# Side-chain swaps in a minibinder against integration host factor alpha

The target is the alpha subunit of integration host factor, a bacterial DNA-bending protein, here from Sphingomonadaceae. The site is a largely hydrophobic surface formed by helices and strands, with charged residues along its edge.

Target sequence: MDIHGTLTRSDLGDALHHKVGLSKSDALHMVEQILDRISDALASGENVKITNFGTFLLNEKAERIGRNPKTGEEATISARCVVTFRPSQGLRNQVAGSSEG

Starting design, a helical minibinder of 84 residues: DSPEAELREKTNIAIALMEAIINYLRELLEIIKKPSLRKPIYALISKLQKKIAEVKKNGAKDPKEVRKNALANFFELMVKILSQ

Predicted structure:
């Protein structure tokens, strides 16, 4: 399925974990291409899912005026674009295992 | 429509990405207890906070490079954590 250009955990993980077996030049070129694709997708407003790693979610929030409950002063809440990272369950499990050692 | 508006929009996305990474790294600190793993997490959070402040103050000359650098630093740190 080539229409989505989605970067998989396999593609990205291999580039980050395996610089061996390729020349330094080839490995750096591959990493740069992966980073370019992720960056371009985020800039175009697309979510980016990396299988077995996580998802970068983009949400637009309208500008609004809130009130600081401690001071009572009005504050402009300006959040034109909000990005969240939601780790996959596999990643959460791997991180928990690493922290116990 | 204007070049300034486009640059501002892409700069805001770069800032939002860095903030998302920081939020996740803070969640990792609630789980990860080893000092050798916590130290580089704090270091990346600090680096990203400084970059956000710089970008908010001066704008981003190349927002694409800012996004790429943030992603690269994040993935490199995650590889280090997962190889423990």
């Amino acid at each position: 399925m080539d229409i989505h250009g989605t970067l998989t955990r396999s593609d990205l993980g291999d580039a980050l974990h395996h610089k061996v077996g390729l020349s330094k030049s080839d490995a750096l070129h591959m990493v740069e291409q992966i980073l370019d694709r992720i960056s371009d997708a985020l800039a175009s407003g697309e979510n980016v899912k990396i299988t077995n790693f996580g998802t970068f979610l983009l949400n637009e929030k309208a500008e609004r005026i809130g009130r600081n409950p401690k001071t009572g002063e009005e504050a402009t809440i300006s959040a034109r674009c909000v990005v969240t990272f939601r780790p996959s369950q596999g990643l959460r499990n791997q991180v928990a295992g690493s922290s116990e050692g | 429509d204007s070049p300034e508006a486009e640059l501002r929009e892409k700069t805001n996305i770069a800032i939002a990405l860095m903030e998302a990474i920081i939020n996740y790294l803070r969640e990792l600190l609630e789980i990860i207890k080893k000092p050798s793993l916590r130290k580089p997490i704090y270091a990346l959070i600090s680096k990203l906070q400084k970059k956000i402040a710089e970008v908010k103050k001066n704008g981003a000359k190349d927002p694409k490079e800012v996004r790429k650098n943030a992603l690269a630093n994040f993935f490199e740190l995650m590889v280090k954590i997962l190889s423990q």

All structures and effects on binding described here come from computation rather than experiment. Each variant is built on the incumbent, the best design so far, and its swaps carry forward only if it ranks better. Swapped residues always belong to the binder.

## 1. Ala20Tyr and Leu71Phe

Ala20, in helix 1, rests against target Val83 and Thr84, while Leu71, in helix 3, meets target Ile38 and Phe56. The variant ranks far worse than the starting design. It has no reliable binding pose, so new contacts cannot be read. Either aromatic ring could be crowding the interface.

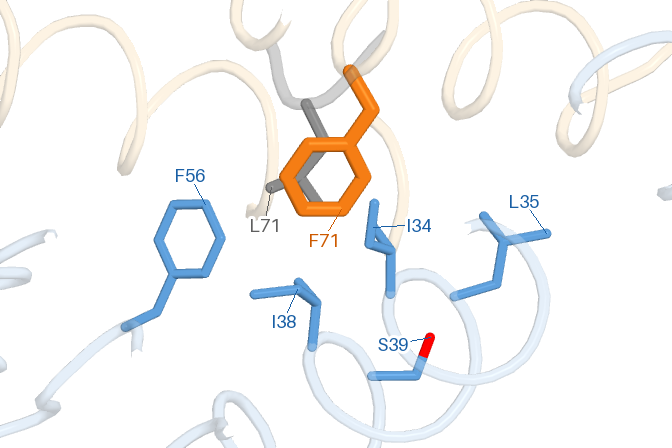
Leu71Phe, with the old side chain gray, the new one orange, and target residues including Ile38 and Phe56 blue. Each close-up shows one of several predicted models, with close polar atoms joined by dashes; the text counts only contacts that most of the models share.

## 2. Ala16Leu and Arg67Trp

Ala16, in helix 1, touches target Val82 and Val83, and Arg67, in helix 3, hydrogen-bonds to target Ser39. This pair scores below the incumbent. Leu16 keeps Val83, Trp67 lies against target Leu35 and Phe56, and the binder shifts, its Ile13 leaving target Ala43 and Cys81. Making room for the added bulk may cost packing elsewhere.

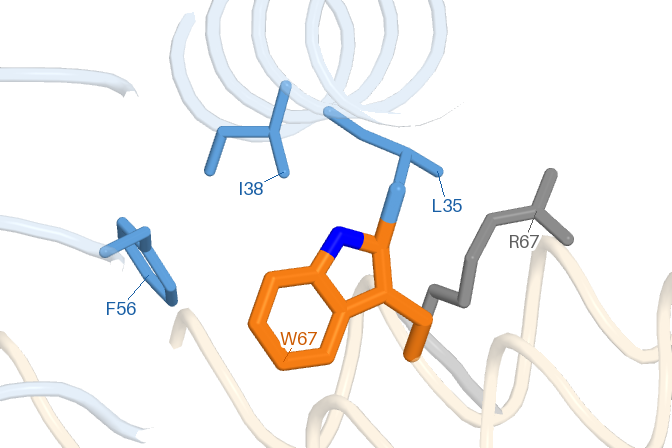
Arg67Trp near target Leu35, Ile38 and Phe56, with the old binder laid onto the new pose.

## 3. Ala16Gly and Pro40Asp

Ala16 sits on target Val82 and Val83, whereas Pro40, in helix 2, has no lasting target contact. The result is expected to be a much weaker binder. Gly16 only grazes Val83, and Asp40 finds no steady partner. Glycine removes a packing methyl group and tends to loosen helices, though an effect of Asp40 on the fold cannot be excluded.

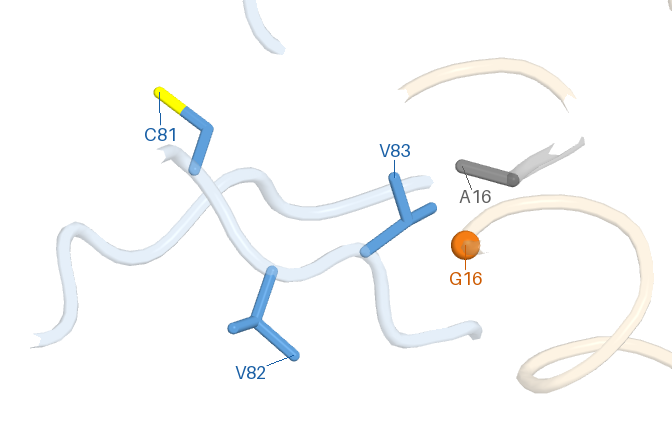
Ala16Gly beside target Cys81, Val82 and Val83.

## 4. Lys64Asn and Phe75Asn

In helix 3, Lys64 forms a salt bridge with target Asp40, and Phe75 nestles among target Leu12, Leu35, Ile38, Ile50 and Phe53. Together the swaps are predicted to destabilize the complex severely, and no dependable pose emerges. A polar amide is probably a poor filling for that hydrophobic pocket, but the lost charge may also matter.

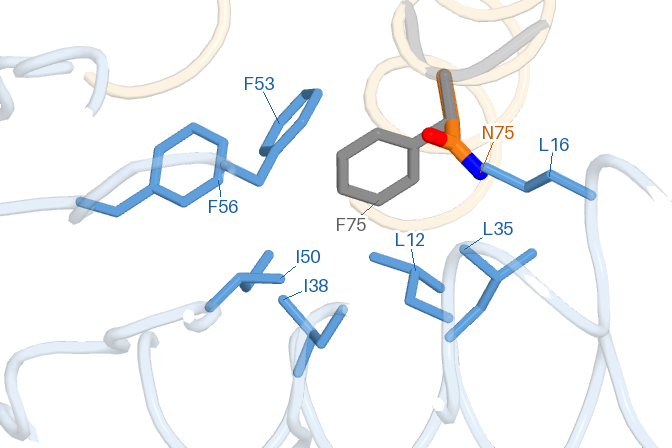
Phe75Asn among target Leu12, Leu35, Ile38, Ile50 and Phe53, with the variant laid onto the earlier pose.

## 5. Lys34Ile and Leu71Phe

Lys34, in a loop, hydrogen-bonds to the backbone of target Gly101, and Leu71 contacts target Ile38 and Phe56. The variant scores far below the incumbent, with its placement uncertain. Both variants containing Phe71 fare badly, which suggests limited room there, although neither tests that swap alone.

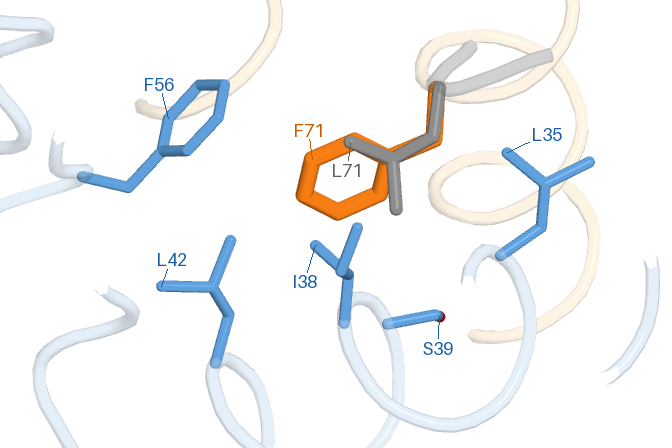
Leu71Phe near target Ile38, Leu42 and Phe56.

## 6. Ala20Lys

Ala20, whose methyl group faces target Val83 and Thr84, now changes alone. Lysine ranks far worse and leaves no trustworthy pose. Read alongside the tyrosine variant, this suggests that helix 1 passes too close to the target strand for a large side chain.

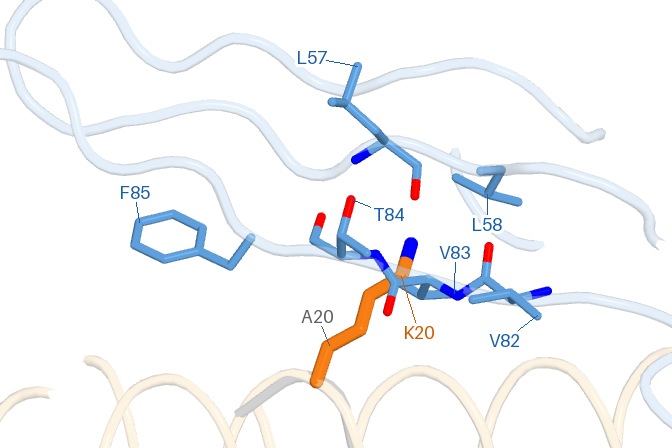
Ala20Lys beside target Val83, Thr84 and Phe85, with the variant laid onto the earlier pose.

## 7. Ile31Gln and Phe74Ile

Ile31, at the end of helix 1, brushes target Ala96 and Ser99. Phe74, in helix 3, joins target Phe53, Phe56 and Phe85. A much weaker binder is expected, and its position on the target is unresolved. Losing a ring from the aromatic cluster seems the likelier cause, but the swaps are not separated.

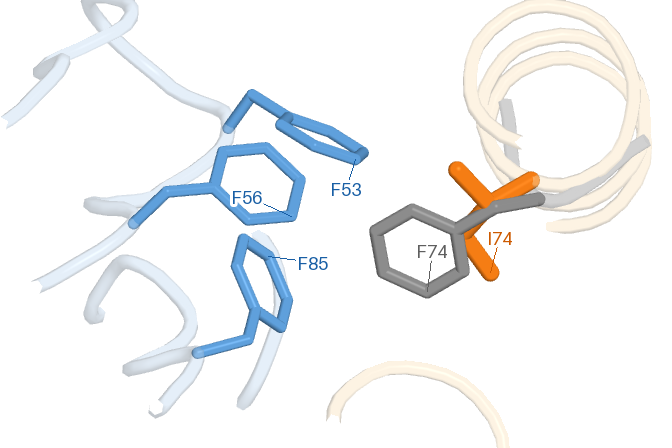
Phe74Ile among target Phe53, Phe56 and Phe85.

## 8. Ala16Met and Arg67Ser

Ala16 contacts target Val82 and Val83, while Arg67 hydrogen-bonds to the side chain and backbone of target Ser39. This variant ranks better and becomes the incumbent, carrying both swaps forward.

Met16 lies along target Cys81 and Val83, and Ser67 only skims Ser39. Elsewhere, binder Asn73 gains a hydrogen bond to target Thr8, and binder Glu76 reaches target Leu12. Flexible methionine may adapt to the strand, while serine may let helix 3 settle more closely. This comparison alone cannot divide the credit.

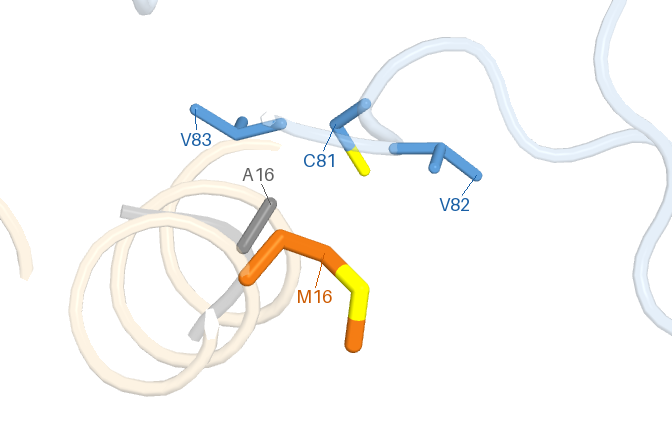
Ala16Met beside target Cys81, Val82 and Val83.

## 9. Ser67Arg

Ser67, in light contact with target Ser39, reverts to arginine while Met16 stays. The reversion scores far below the incumbent. The hydrogen bonds to Ser39 return, but binder Glu76 loses target Leu12. Serine is therefore favored in this background, perhaps because arginine's bulk hinders the seating of helix 3. Extra hydrogen bonds do not necessarily improve an interface.

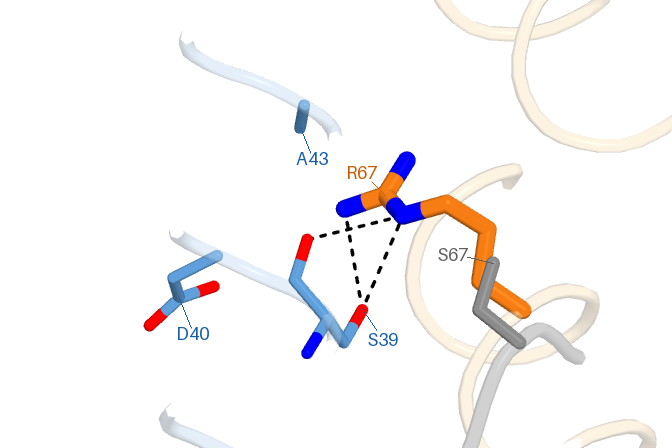
Ser67Arg near target Ser39, Asp40 and Ala43.

## 10. Asn12Phe

Asn12, in helix 1, scarcely reaches target Cys81. The ranking is essentially unchanged, so asparagine stays. Phe12 makes fuller contact with Cys81, but packing at this apparently peripheral spot seems to add little.

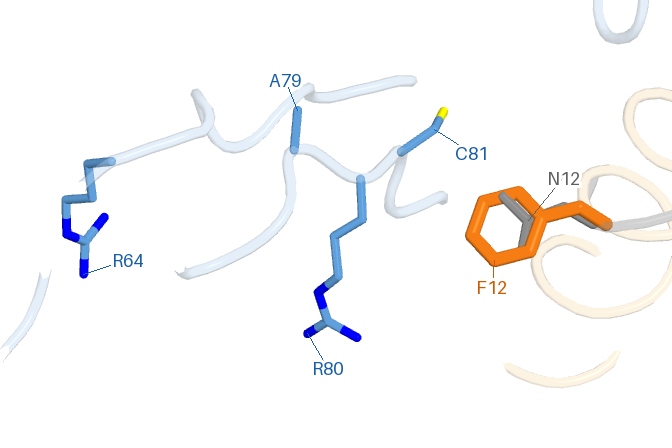
Asn12Phe near target Ala79, Arg80 and Cys81.

## 11. Glu76Ala

Glu76, in helix 3, lies against target Thr8 and Leu12, with its negative charge close to target Asp11. The swap is predicted to stabilize the complex, and Ala76 joins Met16 and Ser67 in the incumbent. Alanine keeps the contacts with Thr8 and Leu12. The gain probably comes from removing charge repulsion while leaving a small, helix-friendly residue against the nonpolar leucine.

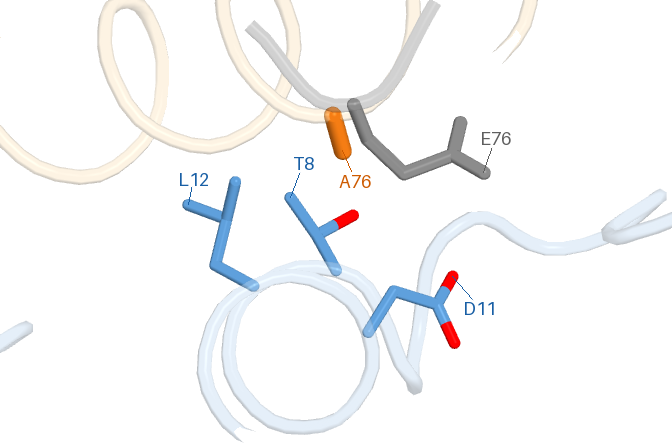
Glu76Ala beside target Thr8, Asp11 and Leu12.

## 12. Lys64Arg and Phe75Val

Lys64 now pairs with target Asp36 and Asp40, and Phe75 fills its hydrophobic pocket. The variant ranks far worse. Arg64 preserves the salt bridges, whereas Val75 retains target Leu12 and Phe53 but loses Leu35, Ile38 and Ile50. An underfilled pocket is the likely explanation, consistent with the asparagine variant, though position 64 changes in both.

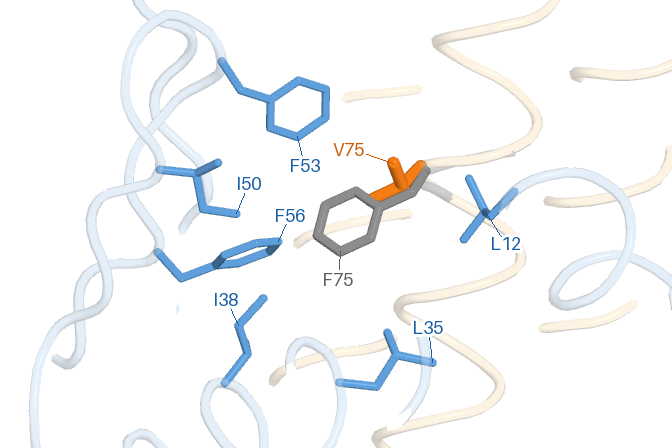
Phe75Val among target Leu12, Leu35, Ile38, Ile50 and Phe53.

## 13. Lys80His

Lys80, late in helix 3, has no persistent target partner. Histidine scores about level with the incumbent and is not kept. It touches target Leu7, and binder Lys47 gains a hydrogen bond to target Thr6. Lost packing against target Gly101 and Thr8 may offset these additions.

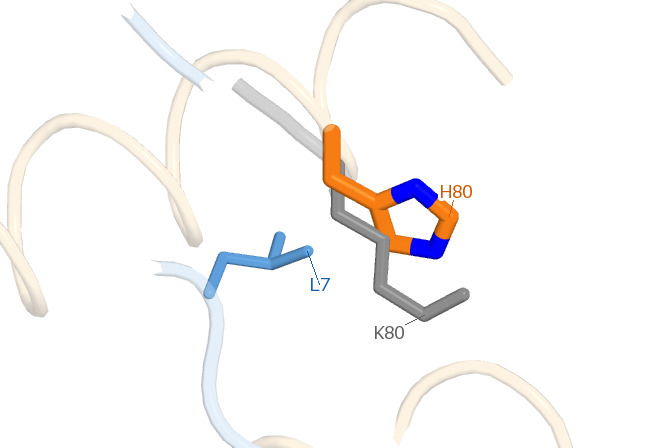
Lys80His beside target Leu7.

## 14. Leu17Phe

Leu17, in helix 1, sits against target Leu42 and Phe56. With phenylalanine, the design is expected to be a much weaker binder. The ring keeps the same partners, but binder Ile13 loses target Leu42 and binder Met16 loses target Val82. The larger side chain may wedge this stretch of helix away from the target.

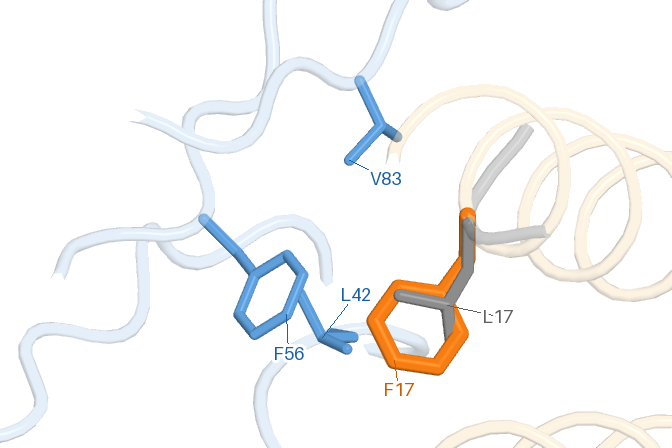
Leu17Phe near target Leu42, Phe56 and Val83.

## 15. Lys33Asn

Lys33, in the loop after helix 1, makes glancing contact with target Ser99. The variant ranks about the same, and the incumbent stands. Asn33 touches Ser99 just as lightly, suggesting that this side chain contributes little.

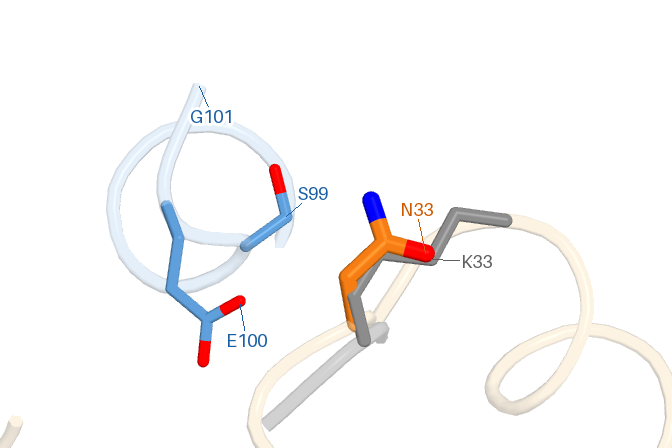
Lys33Asn near target Ser99, Glu100 and Gly101.

## 16. Lys34Thr

In the same loop, Lys34 leans on Gly101, the target's last residue. No appreciable change in stability is predicted, and lysine remains. Thr34 has no steady target contact, so the interaction with this probably mobile chain end appears dispensable. That also points toward Phe71 as the problem in variant 5.

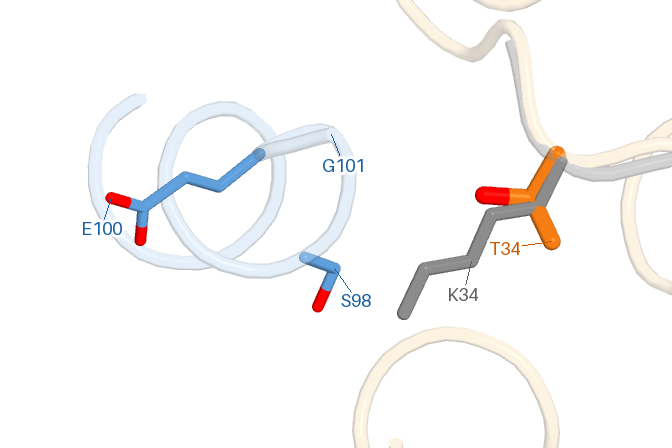
Lys34Thr near target Ser98, Glu100 and Gly101.

## 17. Ala72Val

Ala72, in helix 3, touches target Leu35. Valine is predicted to destabilize the complex greatly. It adds contacts with target Thr8 and Arg9, but binder Ala76 trades target Thr8 and Leu12 for Leu7. The branched side chain, which also suits helices less well, probably disturbs a close fit.

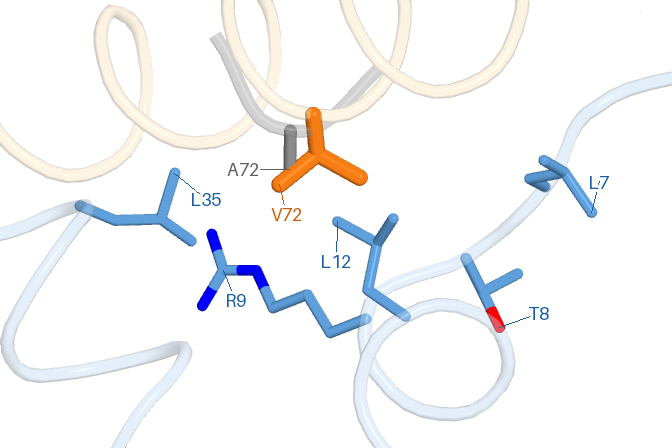
Ala72Val among target Thr8, Arg9, Leu12 and Leu35.

## 18. Asn69Glu and Leu82Phe

In helix 3, Asn69 hydrogen-bonds to target Arg9, and Leu82 meets target Leu91 and Gln94. The pair ranks worse. Despite its opposite charge, Glu69 only grazes Arg9. Phe82 extends to target Val95 and Ser98, while binder Ile32 loses Val95. Either the missing hydrogen bond or the displaced packing could be responsible.

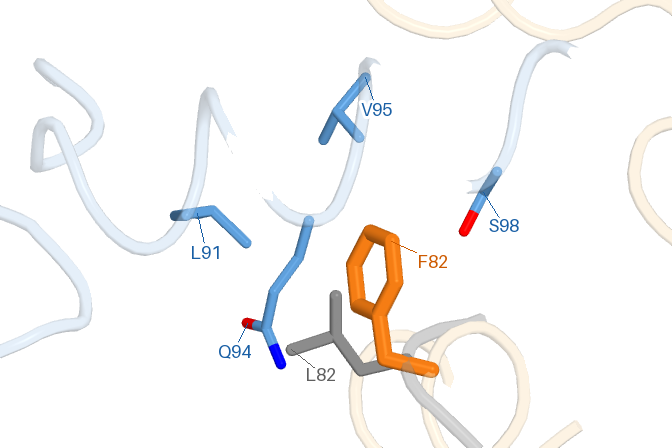
Leu82Phe beside target Leu91, Gln94, Val95 and Ser98.

## 19. Leu17Trp and Ile31Tyr

Leu17 contacts target Leu42 and Phe56, and Ile31 now brushes target Val95 and Ser99. The variant scores far below the incumbent and cannot be placed reliably. Crowding by Trp17 would agree with the phenylalanine result, although Tyr31 may contribute.

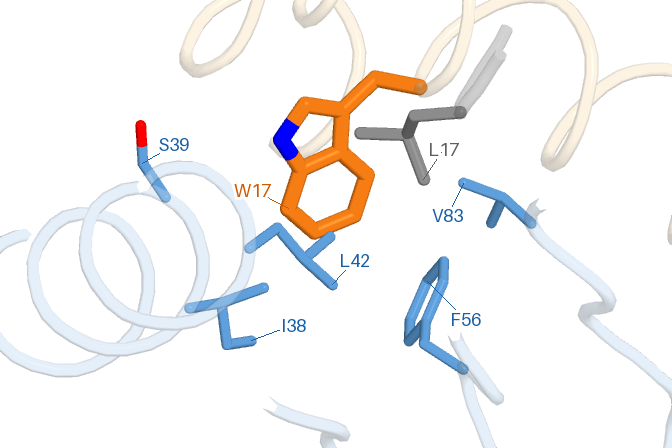
Leu17Trp near target Leu42, Phe56 and Val83.

## The best design and what the target favors

Variant 11 is the best overall. It carries Ala16Met, Arg67Ser and Glu76Ala and ranks far better than the start, with a confidently predicted interface.

Final sequence: DSPEAELREKTNIAIMLMEAIINYLRELLEIIKKPSLRKPIYALISKLQKKIAEVKKNGAKDPKEVSKNALANFFALMVKILSQ

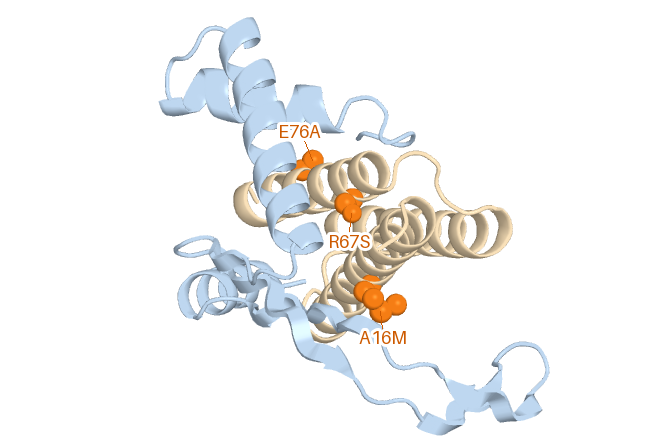
The final complex, with the target pale blue, the binder pale orange, and side chains that differ from the start as orange spheres.

The predictions favor a hydrophobic core with closely matched side-chain sizes. Binder Phe74 joins target Phe53, Phe56 and Phe85, binder Phe75 fills the pocket around target Leu35, Ile38 and Ile50, and binder Leu17 and Leu71 both meet target Phe56. Of these binder positions, only 17 is tested alone.

Around that core, small binder residues are favored: alanine at 20, 72 and 76, and serine at 67. Methionine fits at 16, although its separate benefit is unproven. At the rim, the modelled complex pairs binder Lys64 and Lys68 with the target's acidic Glu32, Asp36 and Asp40, while swaps at binder positions 12, 33, 34 and 80 make little difference on their own.

The predictions argue against shrinking the core aromatics, enlarging the leucines or the small residues at 20, 67 and 72, and placing negative charge beside target Asp11. They favor a binder whose helices sit snugly on the target over one that simply adds contacts.